Engineer: The target is a GYD domain-containing protein, with this sequence: MHFCLTGQYTPRALNAILENPATNRQEAARKLVEAAGGKLVSMYSVAADGPGVLVIFDVPDPSTAPAISGLTVTAGTLQNVKLVRLFTQDEIKQVRQNAAKLRSSYSPPGS

The starting minibinder is: SKEEALKNLKKMVSIAFEDLGISEKDVDEVIDALDKLVSSGGKVTKKEARKYLEEARRVLKRSAKEPLSDEWIDMIISFIASMLMTMDEKFN

Predicted starting complex, target first:
Amino acid sequence: MHFCLTGQYTPRALNAILENPATNRQEAARKLVEAAGGKLVSMYSVAADGPGVLVIFDVPDPSTAPAISGLTVTAGTLQNVKLVRLFTQDEIKQVRQNAAKLRSSYSPPGS
Amino acid sequence: SKEEALKNLKKMVSIAFEDLGISEKDVDEVIDALDKLVSSGGKVTKKEARKYLEEARRVLKRSAKEPLSDEWIDMIISFIASMLMTMDEKFN
């Protein structure tokens, strides 16, 4: 399952990054996601609206994504964290098929 | 298994808390103390439950490279305990 995590660095975390600007935040994110049994898909720095990150990752269990985001908050790394479920093109086909089924059950033709 | 899930949780927490200066050994101590509380199924006394909570708090306070507020420590403990409770319900 794919998720997009966005968040802003806390003042503490940003100051820590400025004290060590060579820190590899992509590697830190990769290690955490891999420990959760997932894969890091991509990571970008976000400069607008305060310094932060946008991270796309893939995990096998939907409960793992909130564990990852909660750890970033409890570790004092990120604030204002948002977690969004992303659907692949194959997954969205199944969502559309389910909606079509529900639509016919709600208003069946000639009933 | 529960043992694999607990090992993975310890690894995730250790990785996330590295920047706080909390060692892998100290993360293990915190999680083991909280797991004794969560896994007991209510078989520990209230005094023993408080002892495990205070042990976890003490380890976090001594281990971090910077002073953690009581509110921050409570948030850490609550989050880890909630993950352990979810794990306990899944495997029991």

Analyst: All the structures and binding effects here are computed predictions, not measurements.

Engineer: What does p.Phe17Tyr do in the binder's first helix?

Analyst: It ranks higher and is carried forward. Phe17 rests against target Thr74 and Ala75. Tyrosine keeps those contacts, reaches Leu71 and hydrogen-bonds to Thr74, so its hydroxyl probably adds a polar anchor while the ring still covers the surface.

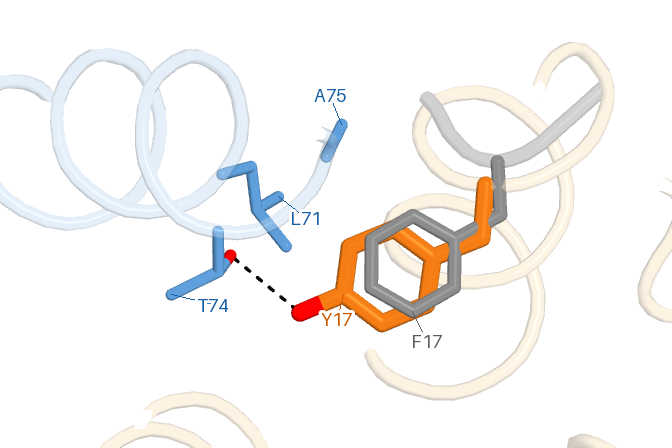
The substitution p.Phe17Tyr beside Leu71, Thr74 and Ala75, with the old side chain gray, the new one orange and target residues blue. These views use one predicted model apiece and draw its polar contacts as dashes; some don't hold up in repeat predictions, and the text doesn't count them.

Engineer: And p.Lys90Trp, in helix 4?

Analyst: The rank is about the same, so Lys90 stays. The lysine only grazes target Asp61, and tryptophan finds no lasting contact.

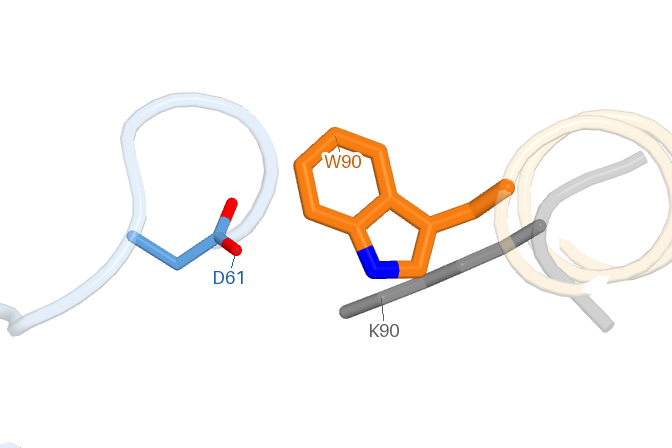
The substitution p.Lys90Trp near target Asp61.

Engineer: What about p.Val44Ala, in a binder loop?

Analyst: It makes little difference and is dropped. Neither side chain engages the target steadily. Elsewhere, binder Glu18 loses a salt bridge to target Lys31, at no apparent cost.

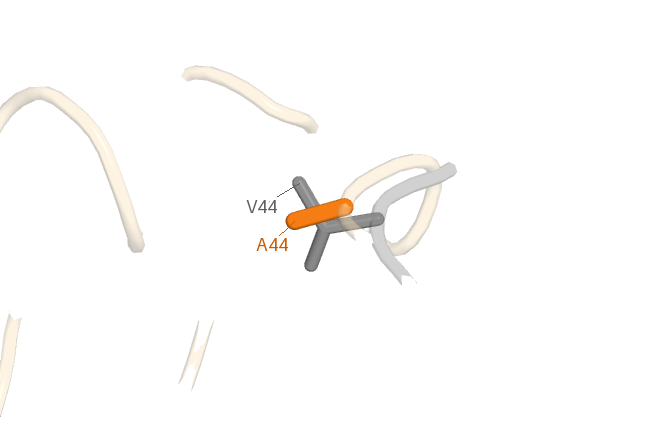
The substitution p.Val44Ala, with no target residue close enough to draw.

Engineer: How does p.Tyr17Gln/p.Ile76Leu fare?

Analyst: It ranks far lower, and the binder cannot be placed reliably on the target. Tyr17 and Ile76, in helix 4, both contact target Thr74 beforehand. Losing the ring is a plausible cause, but the two effects cannot be separated.

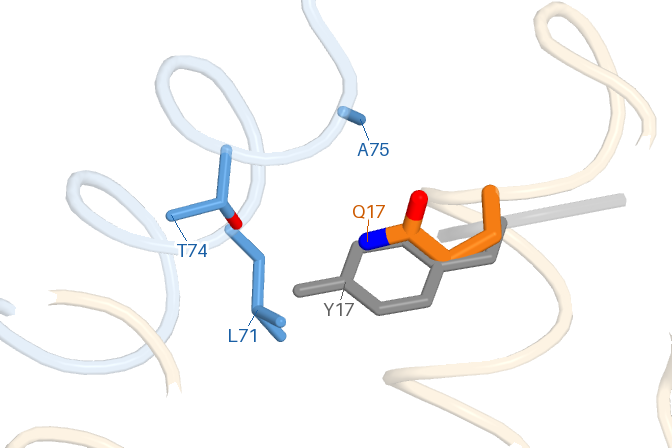
The substitution p.Tyr17Gln with target Leu71, Thr74 and Ala75.

Engineer: Take p.Asp19Glu/p.Phe79Val, in helices 1 and 4.

Analyst: This ranks higher and becomes the best design so far. Asp19 only brushes target Arg12, whereas the longer glutamate makes a backbone hydrogen bond with it, a salt bridge to Arg25 and a hydrogen bond to Thr77. Val79 gives up phenylalanine's contact with target Ala67 but keeps Gly70, Leu71 and Thr74.

Binder Met83 also gains target Leu71, while binder Trp72 loses Arg12 and Gly76, and the Glu18 bridge goes. Better reach and a snugger fit could both contribute.

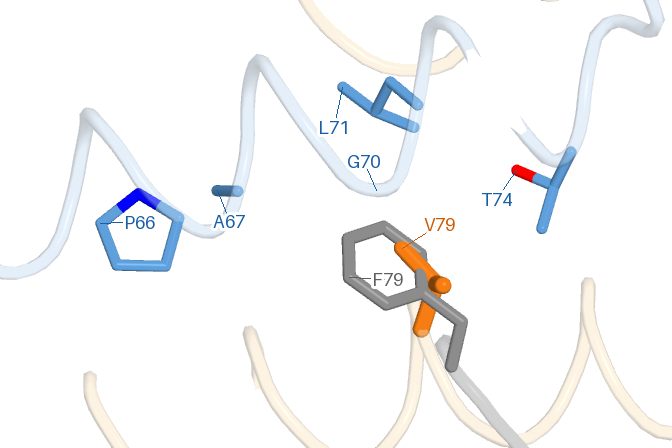
The substitution p.Phe79Val among target Pro66, Ala67, Gly70, Leu71 and Thr74.

Engineer: What happens with p.Asn8Glu/p.Val13Thr, both in helix 1?

Analyst: The variant ranks far lower. Asn8 and Val13 only skim target Ala35 and Leu71, respectively, while Glu8 settles against Ala36 and Thr13 against Leu71. However, binder Glu19 loses its bond with Arg12, and binder Val79 loses Leu71. Polar groups may suit this nonpolar surface poorly, though the contacts do not fully explain the drop.

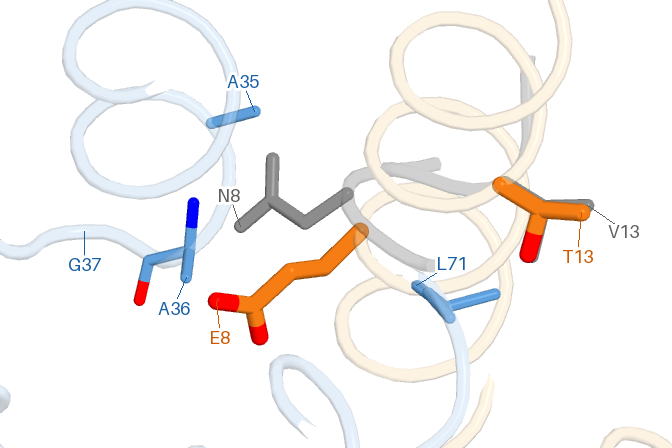
The substitutions p.Asn8Glu/p.Val13Thr with target Ala35, Ala36, Gly37 and Leu71.

Engineer: And p.Asn8Arg/p.Ile15Val, in the same helix?

Analyst: That pair ranks higher and is kept. Arg8 lies against target Ala36, Val15 retains isoleucine's contacts with Lys31 and Leu32, and binder Glu18 regains its bridge to Lys31. Glu8 reached Ala36 too, so that contact alone is unlikely to explain the gain.

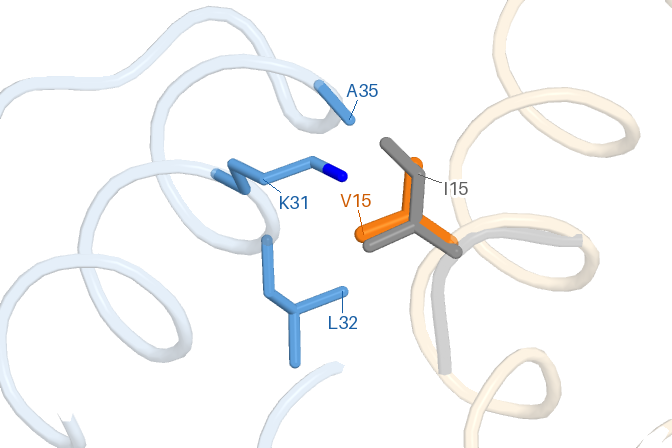
The substitution p.Ile15Val beside target Lys31, Leu32 and Ala35.

Engineer: What comes of p.Val15Ile/p.Lys61Arg/p.Met75Ala/p.Met85Gln?

Analyst: It ranks about level and is set aside. Ile15 meets the same target residues as valine. In helix 4, Ala75 gives up most of methionine's contact with target Thr74, suggesting that contact is dispensable. Binder positions 61, in helix 3, and 85, in helix 4, have no steady partner either way.

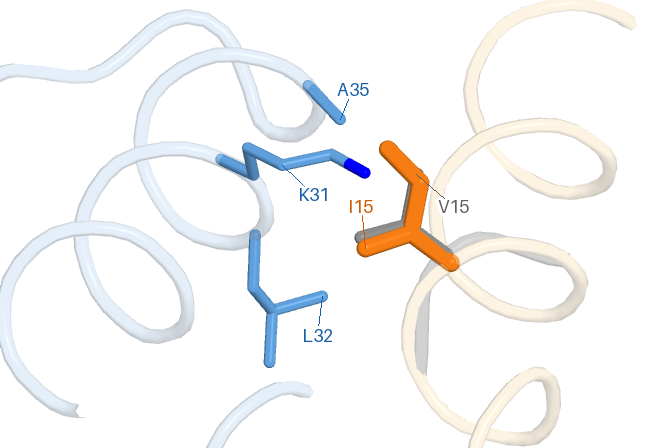
The substitution p.Val15Ile beside target Lys31, Leu32 and Ala35.

Engineer: How about p.Lys90Arg?

Analyst: The rank holds, and lysine stays. In the best design so far, Lys90 forms a salt bridge with target Asp61, and arginine, also positive, reproduces it.

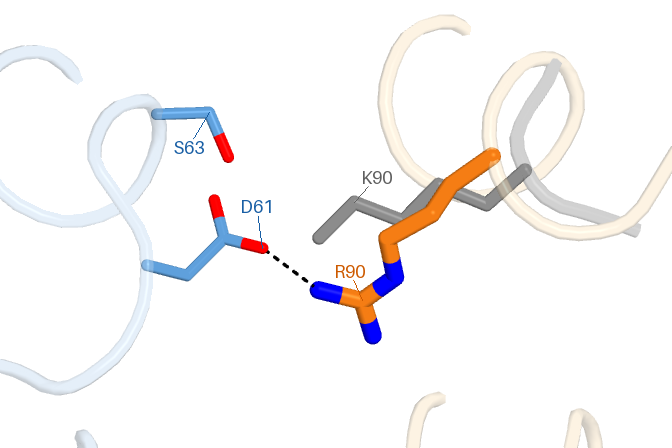
The substitution p.Lys90Arg near target Asp61 and Ser63.

Engineer: What does p.Glu18Asp/p.Thr86Ser change?

Analyst: Very little in rank, so it is not adopted. The shorter Asp18, in helix 1, loses the bridge to target Lys31. In helix 4, Ser86 hydrogen-bonds to target Ser63, which threonine only grazes, and binder Glu19 regains its bond to Thr77. These changes may cancel, or each may matter little.

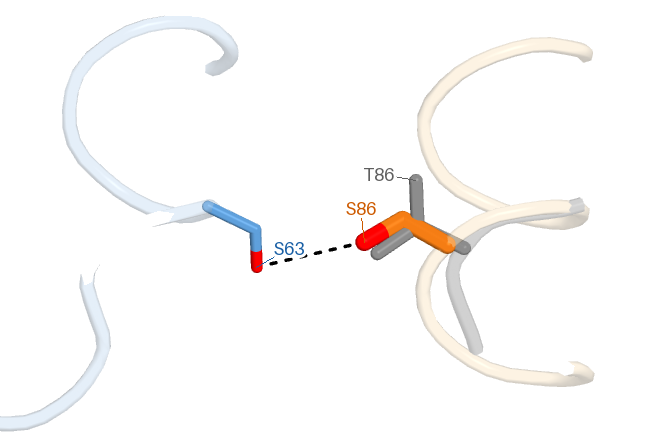
The substitution p.Thr86Ser beside target Ser63.

Engineer: And p.Trp72Gln, in helix 4?

Analyst: It ranks lower. Glutamine preserves tryptophan's hydrogen bond to the backbone of target Thr74, but binder Glu66 no longer lies snugly against target Arg12. The bulky ring may help organize that corner in a way the hydrogen bond alone cannot.

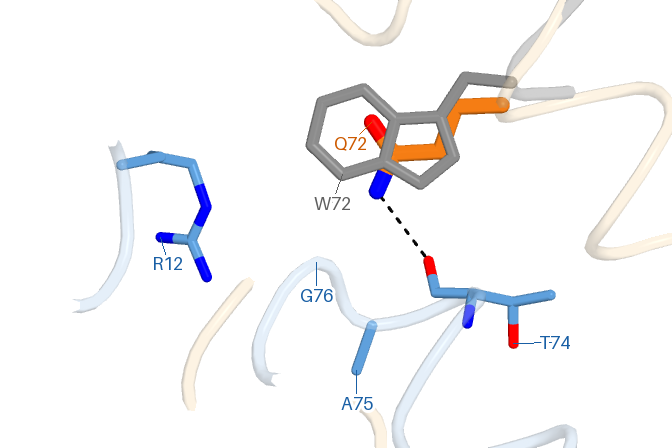
The substitution p.Trp72Gln with target Arg12, Thr74, Ala75 and Gly76.

Engineer: Where does p.Arg8Gln/p.Met12Leu/p.Tyr17Lys/p.Val79Glu land?

Analyst: Far lower, with no trustworthy binding arrangement predicted. Beforehand, Arg8 touches target Ala36, Met12 in helix 1 spans Ala35, Ala36 and Leu71, and Tyr17 and Val79 both cover Leu71 and Thr74. Charges at 17 and 79 would be costly to bury there, though no single substitution can be blamed.

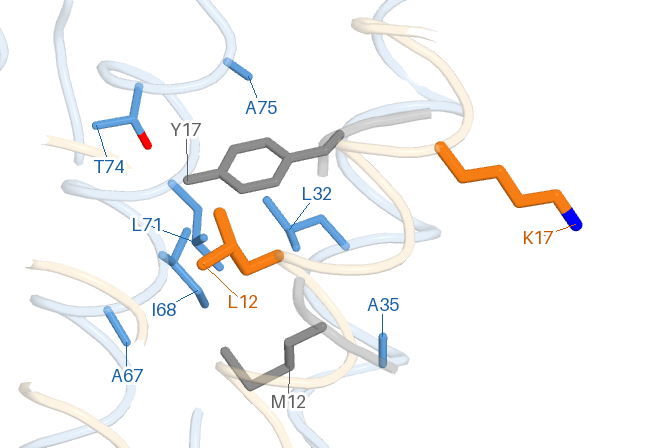
The substitutions p.Met12Leu/p.Tyr17Lys, laid onto the earlier design's pose, with target Leu32, Ala35, Ala67, Ile68, Leu71, Thr74 and Ala75.

Engineer: What about p.Glu19Asp/p.Leu20Ile, in helix 1?

Analyst: This one ranks lower. Asp19 loses glutamate's salt bridge to target Arg25 and its backbone hydrogen bond with Arg12, while Ile20 meets Ala75 just as leucine does. The shorter acid is the likelier cause, though isoleucine's different shape could contribute.

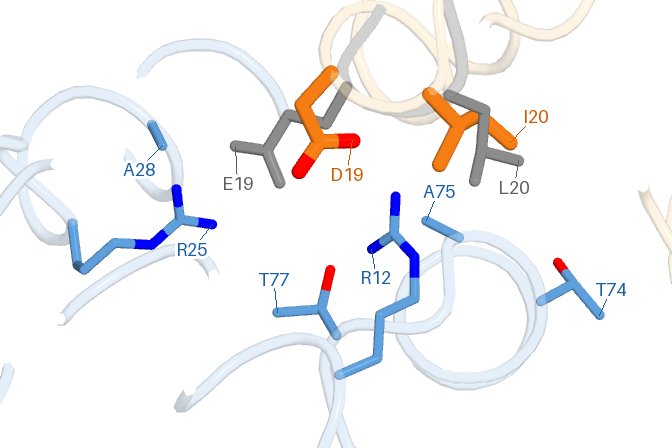
The substitutions p.Glu19Asp/p.Leu20Ile with target Arg12, Arg25, Ala28, Thr74, Ala75 and Thr77.

Engineer: How does p.Val15Phe/p.Glu66Ser do?

Analyst: It ranks far lower. Phe15 keeps target Lys31 but trades Leu32 for Ala35, perhaps because the ring is too large for valine's spot. In a binder loop, Ser66 loses both the close fit and the salt bridge that glutamate has with target Arg12. Either change could be responsible.

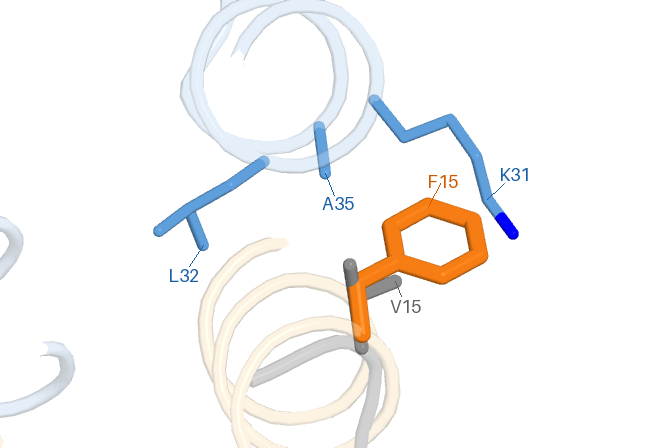
The substitution p.Val15Phe beside target Lys31, Leu32 and Ala35.

Engineer: And p.Ser14Ala/p.Ile73Val/p.Ile76Met/p.Met85Gln?

Analyst: The combination ranks higher and is carried forward. Binder position 14, in helix 1, and positions 73 and 85, in helix 4, make no steady target contact before or after, and Met76 touches target Thr74 less than isoleucine does. The contacts do not explain the gain. An effect on the binder's own fold is possible, since alanine favors helices more than serine does.

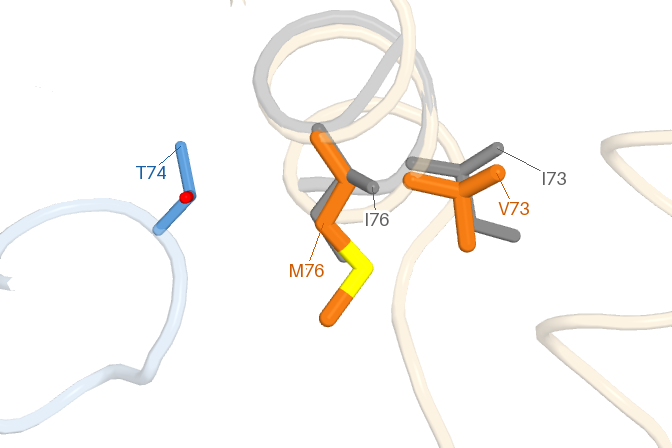
The substitutions p.Ile73Val/p.Ile76Met near target Thr74.

Engineer: What does p.Thr86Ser/p.Lys90Glu do?

Analyst: It leaves the rank essentially unchanged and is not kept. Ser86, like threonine, only skims target Ser63 here. Glu90 replaces the salt bridge to target Asp61 with a nearby like charge, so that bridge seems to contribute little.

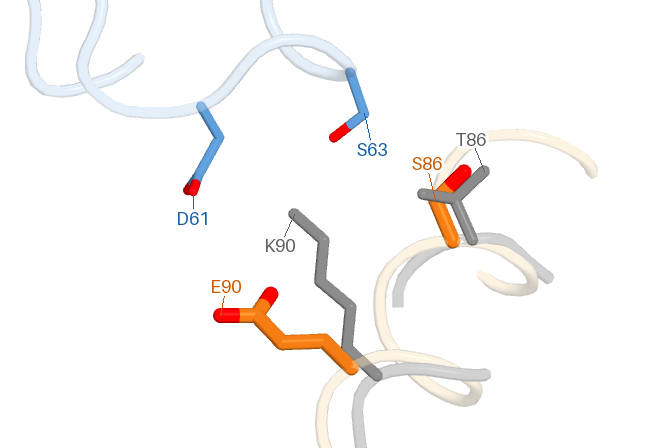
The substitutions p.Thr86Ser/p.Lys90Glu near target Asp61 and Ser63.

Engineer: Which design is best overall?

Analyst: The one carrying p.Asn8Arg/p.Ser14Ala/p.Ile15Val/p.Phe17Tyr/p.Asp19Glu/p.Ile73Val/p.Ile76Met/p.Phe79Val/p.Met85Gln. It ranks far higher than the start, and its interface is predicted with confidence. Its sequence is: SKEEALKRLKKMVAVAYEELGISEKDVDEVIDALDKLVSSGGKVTKKEARKYLEEARRVLKRSAKEPLSDEWVDMMISVIASMLQTMDEKFN

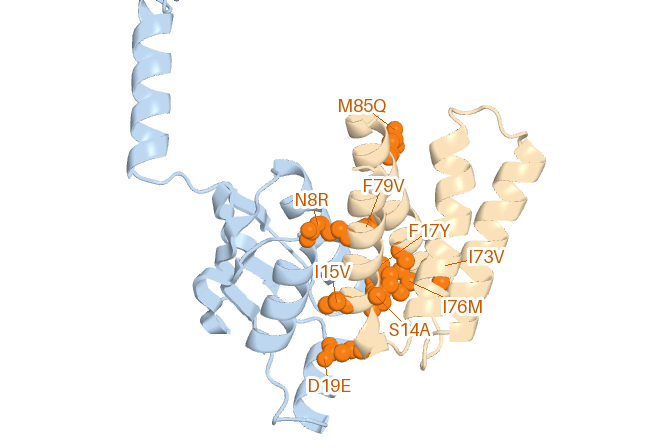
The final complex, with the target pale blue, the binder pale orange and side chains that differ from the start as orange spheres.

Engineer: So what does this target want from a binder?

Analyst: The predictions favor largely nonpolar coverage of the target's helical surface around Leu32, Ala35, Ala36, Ala67, Leu71, Thr74 and Ala75. Binder Met12, Ala16, Leu20, Val79 and Met83 supply it, along with valine or isoleucine at 15. Tyrosine is preferred at 17, where it adds a hydrogen bond to target Thr74, and tryptophan beats glutamine at 72. These are the preferences that single substitutions support.

Combined substitutions point to long acidic side chains facing the target's arginines, with Glu19 toward Arg25 and Glu66 toward Arg12, and to arginine at binder position 8. Binder positions 18, 44, 86 and 90 appear tolerant.

The predictions argue against removing the ring at 72 and, less directly, against removing it at 17, shortening the acid at 19 or losing the one at 66. A bulky ring at 15 and new polar or charged groups at 13 or 79 also look worth avoiding, though each appears only alongside other changes.